User: The target is a GP-PDE domain-containing protein from Helicobacter.

Target sequence: MIIIGYYPIVSESFSKISDIEGIDNTQGLVWFDSSDDKMFFLSRFCLQNNVPYAVKIENIKDLLIYANLKAKYVLLQKSPEKYQKIAETYLLDTKILYIIEEIEEIEEIAKMGIDGVIFEQVLC

Starting binder: QSESEARRDFTRRYRQAEAAGASEAELLRLQEEALPQLVAVNEREQRQGPPPGDNSRRARMARANQ

Predicted complex (target, then binder):
Amino acid sequence: MIIIGYYPIVSESFSKISDIEGIDNTQGLVWFDSSDDKMFFLSRFCLQNNVPYAVKIENIKDLLIYANLKAKYVLLQKSPEKYQKIAETYLLDTKILYIIEEIEEIEEIAKMGIDGVIFEQVLC
Amino acid sequence: QSESEARRDFTRRYRQAEAAGASEAELLRLQEEALPQLVAVNEREQRQGPPPGDNSRRARMARANQ
Repeated sequence: MIIIGYYPIVSESFSKISDIEGIDNTQGLVWFDSSDDKMFFLSRFCLQNNVPYAVKIENIKDLLIYANLKAKYVLLQKSPEKYQKIAETYLLDTKILYIIEEIEEIEEIAKMGIDGVIFEQVLC
Repeated sequence: QSESEARRDFTRRYRQAEAAGASEAELLRLQEEALPQLVAVNEREQRQGPPPGDNSRRARMARANQ
């Protein structure tokens, strides 16, 4: 299981952008909300310029689209088991990160077989 | 033109078109025209390093490593 943002585990940092100008100030993995990715410009830019990225998504359609656009991660706030089943059915390379607040959530999420978790404060 | 300047220039043009009421089709055309140019600038900078006077994070790190 991937665990992002919990001591003592060394993990990636994340840097939010809302446009391609924002890449100048990133020190971590680029990430953005799918709502900021107008006509998939941010994701297509990242793919074509070899910038690894994550995307926070709100629906299953976007999981399938962003997996084809080679997102490293998708970030979820709800229903991780539904997304994980689809990712496994189609053997997607994109990994699912469920957003959590407390370490105590990890055991239940692990029992669902989810790729990973990310602590909410990493996305701030 | 640096990669950083190219991204900034595109972002400004996109925001100006959006504020002027450009349609989704027109905004998509602007993006499609910009993508190959942005790729070309990125590839050139990867080979040649950032141009003089570029103060982006990448340029500062490249100078620090010389």

All structures and outcomes here are computed predictions, not measurements. Suppose S4H, R15H and N42Q are introduced into the binder. What happens to its binding?

Advisor: It is predicted to weaken against the starting design, our reference. There, S4 and N42 hydrogen-bond to target D24 and N49 respectively, and R15 forms salt bridges with target D19 and E21. Mostly neutral histidine probably suits that acidic pair less well, but the candidate cannot be placed reliably.

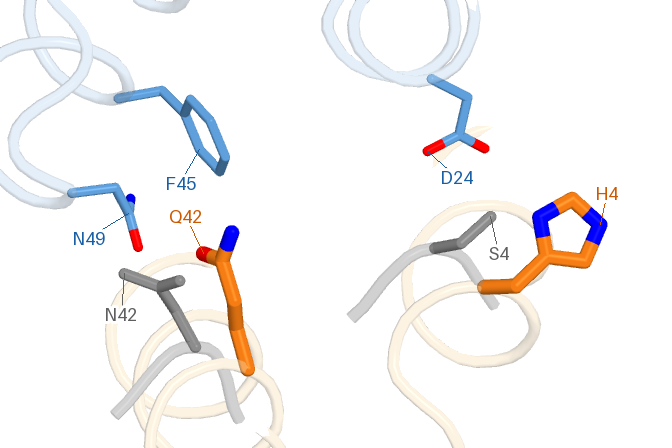
S4H and N42Q overlaid on the reference pose near target D24, F45 and N49, with old side chains gray, new ones orange and target residues blue. These views use one predicted model apiece and draw its polar contacts as dashes; the text follows the consensus of the predictions, so the two can differ.

User: Does the L27I and L38H candidate retain less affinity than the reference?

Advisor: Yes, it is predicted to retain less. L27 only grazes target M39, while L38 rests against target F45. Polar histidine may be a poorer partner for that ring, though its position is uncertain.

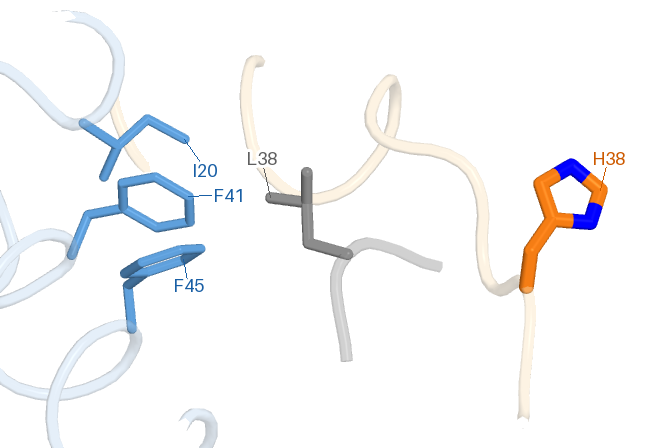
L38H overlaid on the reference pose near target I20, F41 and F45.

User: Would swapping in R15F and L27G be an upgrade?

Advisor: No, a predicted downgrade, with no dependable binding arrangement. Phenylalanine cannot replace R15's salt bridges to target D19 and E21. L27 contributes little contact, but glycine could loosen the binder's second helix.

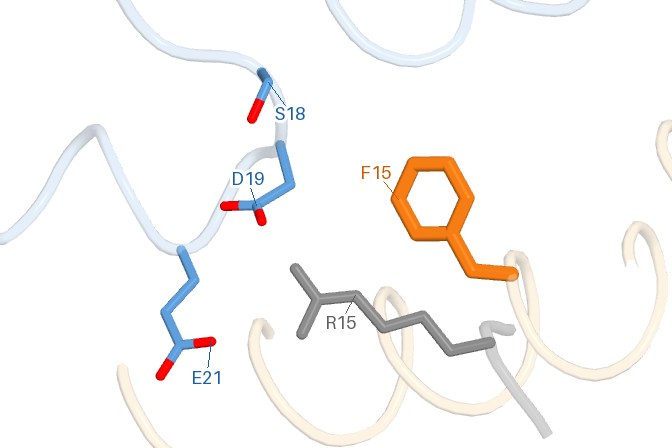
R15F beside target S18, D19 and E21.

User: What happens with L38F and R57Y?

Advisor: Binding is expected to weaken. In the reference, L38 meets target F45, while R57, in the third helix, lies against target T26 and Q27 and hydrogen-bonds to the T26 backbone. Rigid rings may fit these spots less readily, but the new contacts are unresolved.

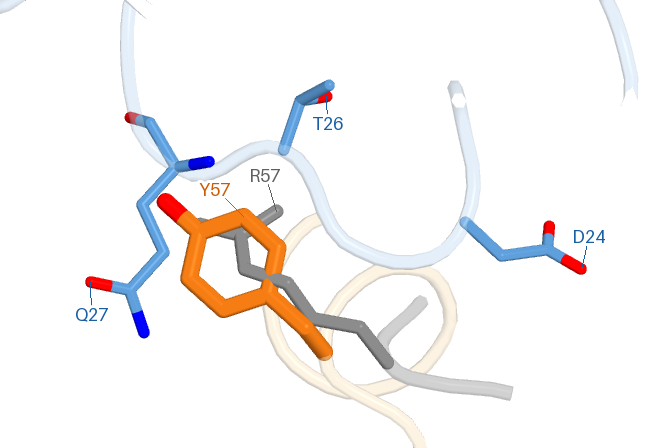
R57Y overlaid on the reference pose near target D24, T26 and Q27.

User: Does a candidate with E32R and R57E hold less affinity?

Advisor: Yes, its computed affinity is lower, and its placement is unclear. Both substitutions reverse a charge. The first turns a salt bridge with target R44 into likely repulsion, and the second removes the group donating a hydrogen bond to target T26.

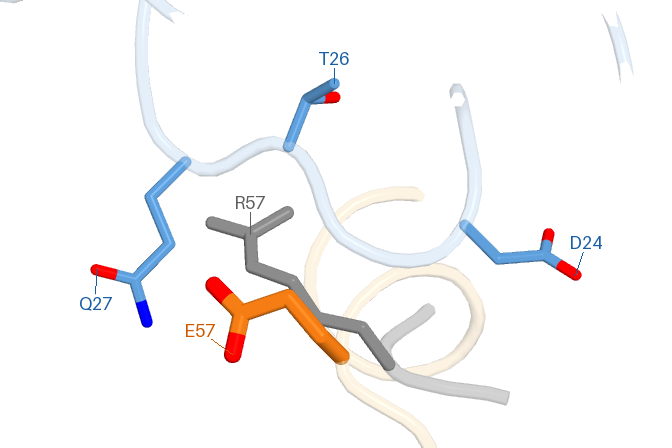
R57E overlaid on the reference pose near target D24, T26 and Q27.

User: Suppose someone swaps in L28Q and A40Y. Is that an upgrade?

Advisor: Yes, a predicted upgrade, and this becomes the reference. Q28 touches target M39, as leucine does. A40 has no stable contact, whereas Y40 nestles against target I23, F45, N49 and V51, its backbone hydrogen-bonding to N49. Covering this largely hydrophobic patch plausibly helps. The binder also shifts, bringing L38 against target I20 and F41 and breaking R15's bridge to target E21, so the credit is hard to assign.

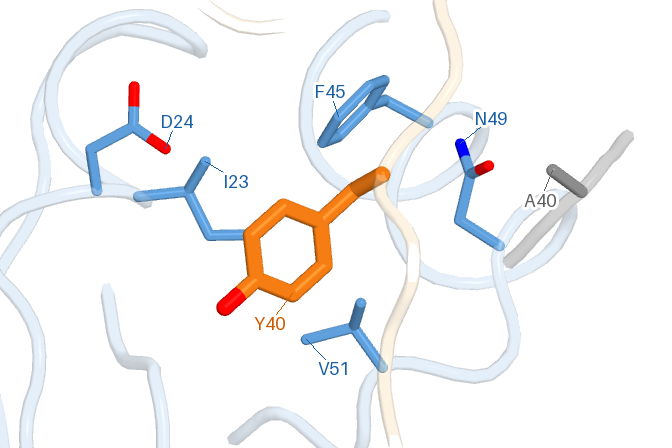
A40Y near target I23, F45, N49 and V51, with the old binder overlaid on the new pose.

User: How does binding respond to R8Y, L27F and Q28V?

Advisor: It is predicted to weaken greatly. R8 lies against target E21, so tyrosine removes a positive charge beside an acid. The other substitutions reshape the surface facing target M39. Without a trustworthy pose, the contacts cannot explain the size of the drop.

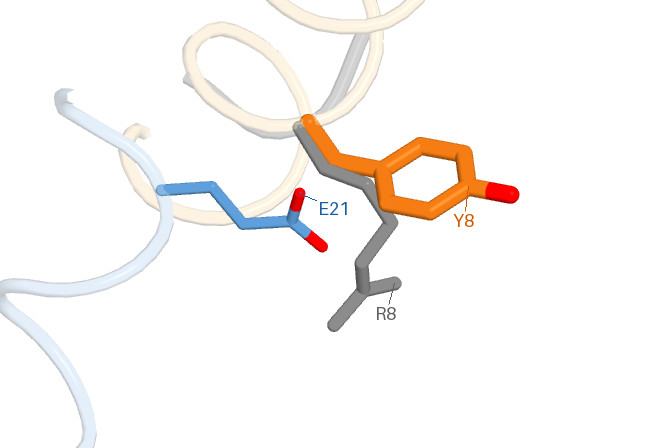
R8Y beside target E21.

User: Does the R7I and Y40A candidate retain less affinity?

Advisor: Yes, far less in the prediction, and it has no clear placement. R7 touches target I20, I23 and F45 and forms a salt bridge with D24. Isoleucine cannot make that bridge, and alanine removes Y40's ring from the hydrophobic patch. Losing both with nothing to compensate may be the problem.

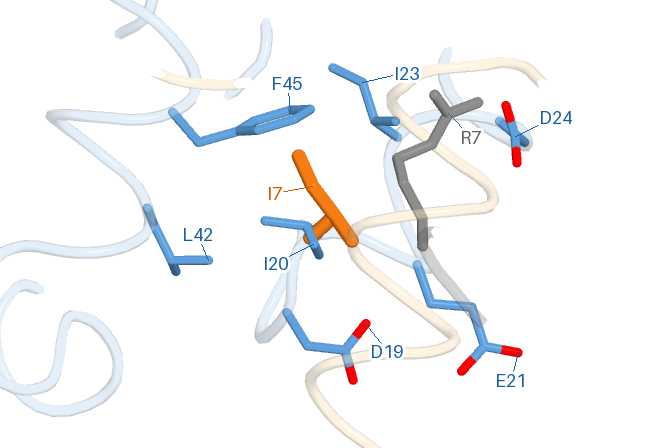
R7I overlaid on the reference pose near target I20, I23, D24 and F45.

User: Would E3M, Y40A and R58F be an upgrade?

Advisor: Yes, modelled binding improves, making this the reference. Position 40 loses its contacts, but the pose shifts and F58 takes over target I23, F45, N49 and V51, whereas R58 only skims target L91 and D93. M3 also reaches target F45, where E3 has no lasting contact. This suggests that the patch accepts an aromatic ring from either the second or third helix.

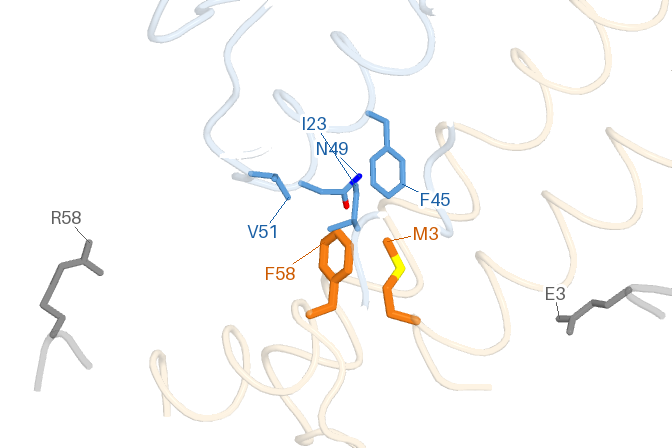
R58F and E3M near target I23, F45, N49 and V51, with the old binder overlaid on the new pose.

User: Suppose M3A and R7V are introduced. What happens?

Advisor: Binding is expected to improve, and both carry forward. A3 gives up target F45. V7 loses arginine's salt bridge to target D24 and hydrogen bond to the I20 backbone, but sits against I20, E21 and F45. Meanwhile, S4 and R15 regain their bonds to target D24 and E21, and F58 trades target N49 and V51 for D24. Compact valine may let the first helix settle better, though its effect is not isolated.

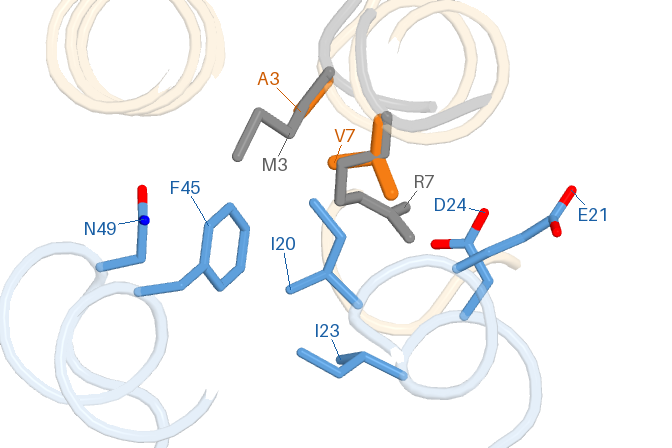
R7V and M3A near target I20, E21, D24 and F45.

User: Is affinity lower with T11R and Q31Y?

Advisor: Yes, predicted affinity is much lower. T11 rests against target E21, and Q31 against target F41. Both replacements are bulkier, so crowding could outweigh any attraction between arginine and E21, but there is no reliable arrangement to confirm it.

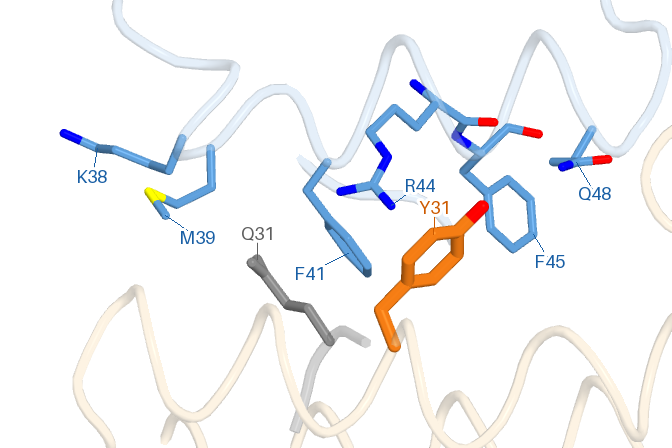
Q31Y near target M39, F41, R44 and F45.

User: Is swapping in L38F and V39A an upgrade?

Advisor: No, a computed downgrade. F38 keeps target F45 and adds N49, and A39 still touches target Q48. However, N42 no longer packs against target N49, nor F58 against target D24. The larger ring may displace its neighbours, but R8 gains a salt bridge to target D24, so the contacts give no clear explanation.

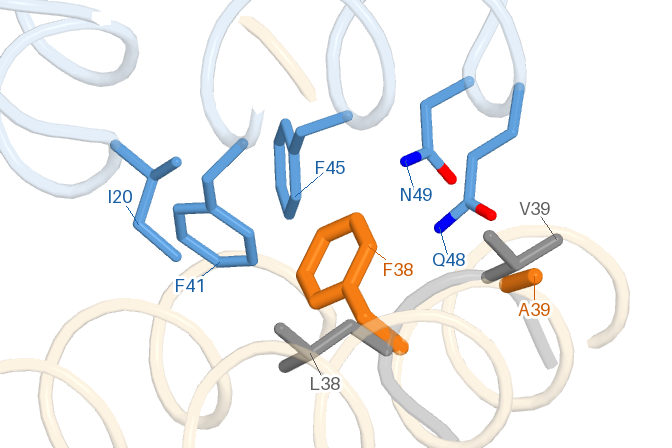
L38F and V39A near target F45, Q48 and N49.

User: What do A3M and S56G do to binding?

Advisor: It is predicted to improve, and this becomes the reference. M3 restores the contact with target F45 that alanine lacks. In the binder's loop, S56 presses against target D24 while G56 hardly meets it, and the backbones of R57 and F58 gain hydrogen bonds to D24. Glycine may allow that closer approach, although binder D54 also comes near this like charge. Either substitution could contribute.

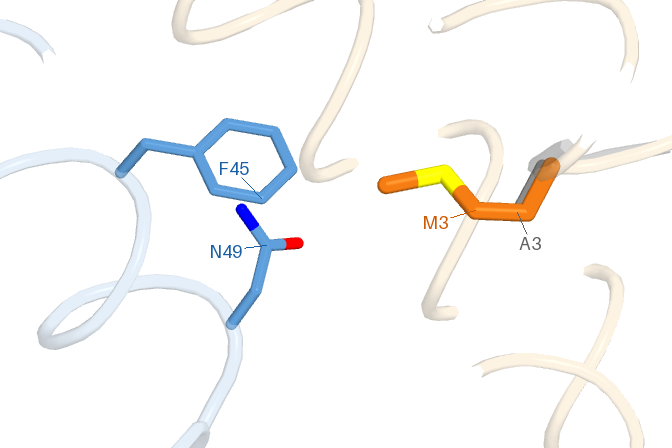
A3M near target F45 and N49.

User: Does the G56N and R60H candidate retain less affinity?

Advisor: Yes, it is expected to retain less. N56 leans on target D24, and those new backbone hydrogen bonds from R57 and F58 disappear, consistent with a side chain at 56 getting in the way. H60 also loses arginine's hydrogen bond to the target T26 backbone.

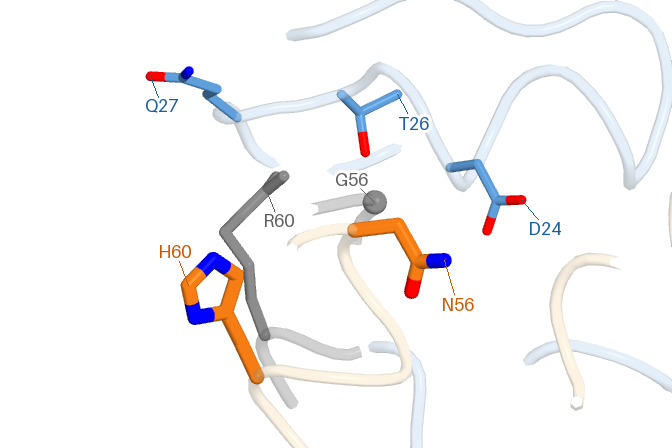
R60H and G56N near target D24, T26 and Q27.

User: Would G53E and M61Q be an upgrade?

Advisor: No, more of a wash in the prediction, so the reference stays. Loop position 53 makes no persistent contact either way. M61 rests on target V51, while Q61 only brushes N49, N50 and V51, suggesting that this contact matters little.

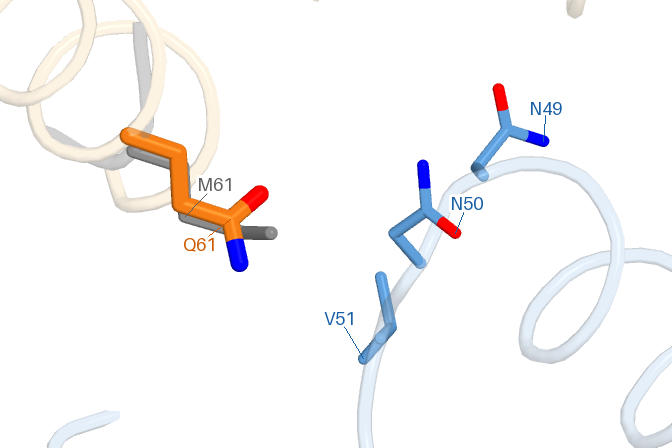
M61Q near target N49, N50 and V51.

User: Suppose R57L and F58L are introduced. What happens to binding?

Advisor: It is predicted to weaken. L57 keeps target I23 and a backbone hydrogen bond to D24, but loses arginine's bonds to target T26 and G28. F58 spans target I23, D24 and F45, whereas L58 reaches only F45. Leucine seems to lack the polar reach needed at one position and the breadth needed at the other.

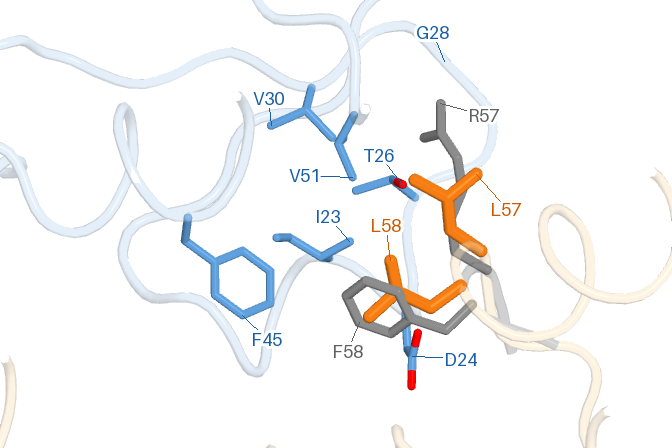
R57L and F58L near target I23, D24, T26, G28 and F45.

User: Which design is best overall, and what does this target want?

Advisor: The best is the reference that adds A3M and S56G, predicted to bind far better than the start, with a confidently modelled interface. Its net substitutions are E3M, R7V, L28Q, S56G and R58F.

Final binder: QSMSEAVRDFTRRYRQAEAAGASEAELQRLQEEALPQLVAVNEREQRQGPPPGDNGRFARMARANQ

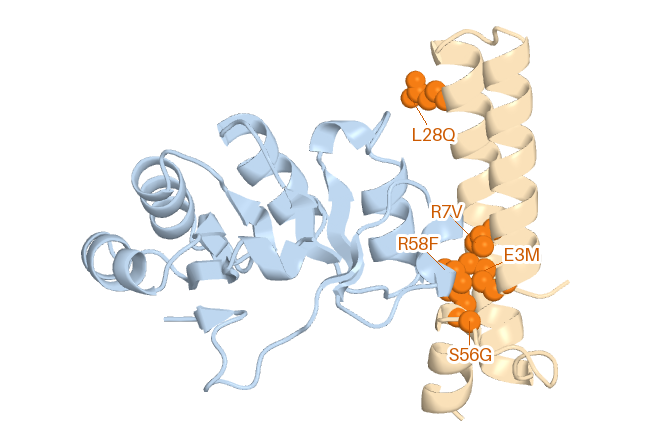
The final complex, with the target pale blue, the binder pale orange and side chains that differ from the start as orange spheres.

The predictions favor hydrophobic coverage of target I20, I23, F41 and F45, supplied by binder M3, V7, F10, L35, L38 and an aromatic ring at 58. Around that core they favor matched polar partners: R15 for target D19 and E21, E32 for target R44, S4 for target D24, N42 for target N49, and R57 and R60 for the target loop around T26. Glycine at 56 appears to leave room for backbone bonds to target D24.

Because substitutions come in groups, individual preferences remain inferences. Still, the predictions favor keeping the charges at 15, 32 and 57, and avoiding bulkier residues at 11 and 31, rings at 38, and any change that leaves the patch around target I23 and F45 uncovered.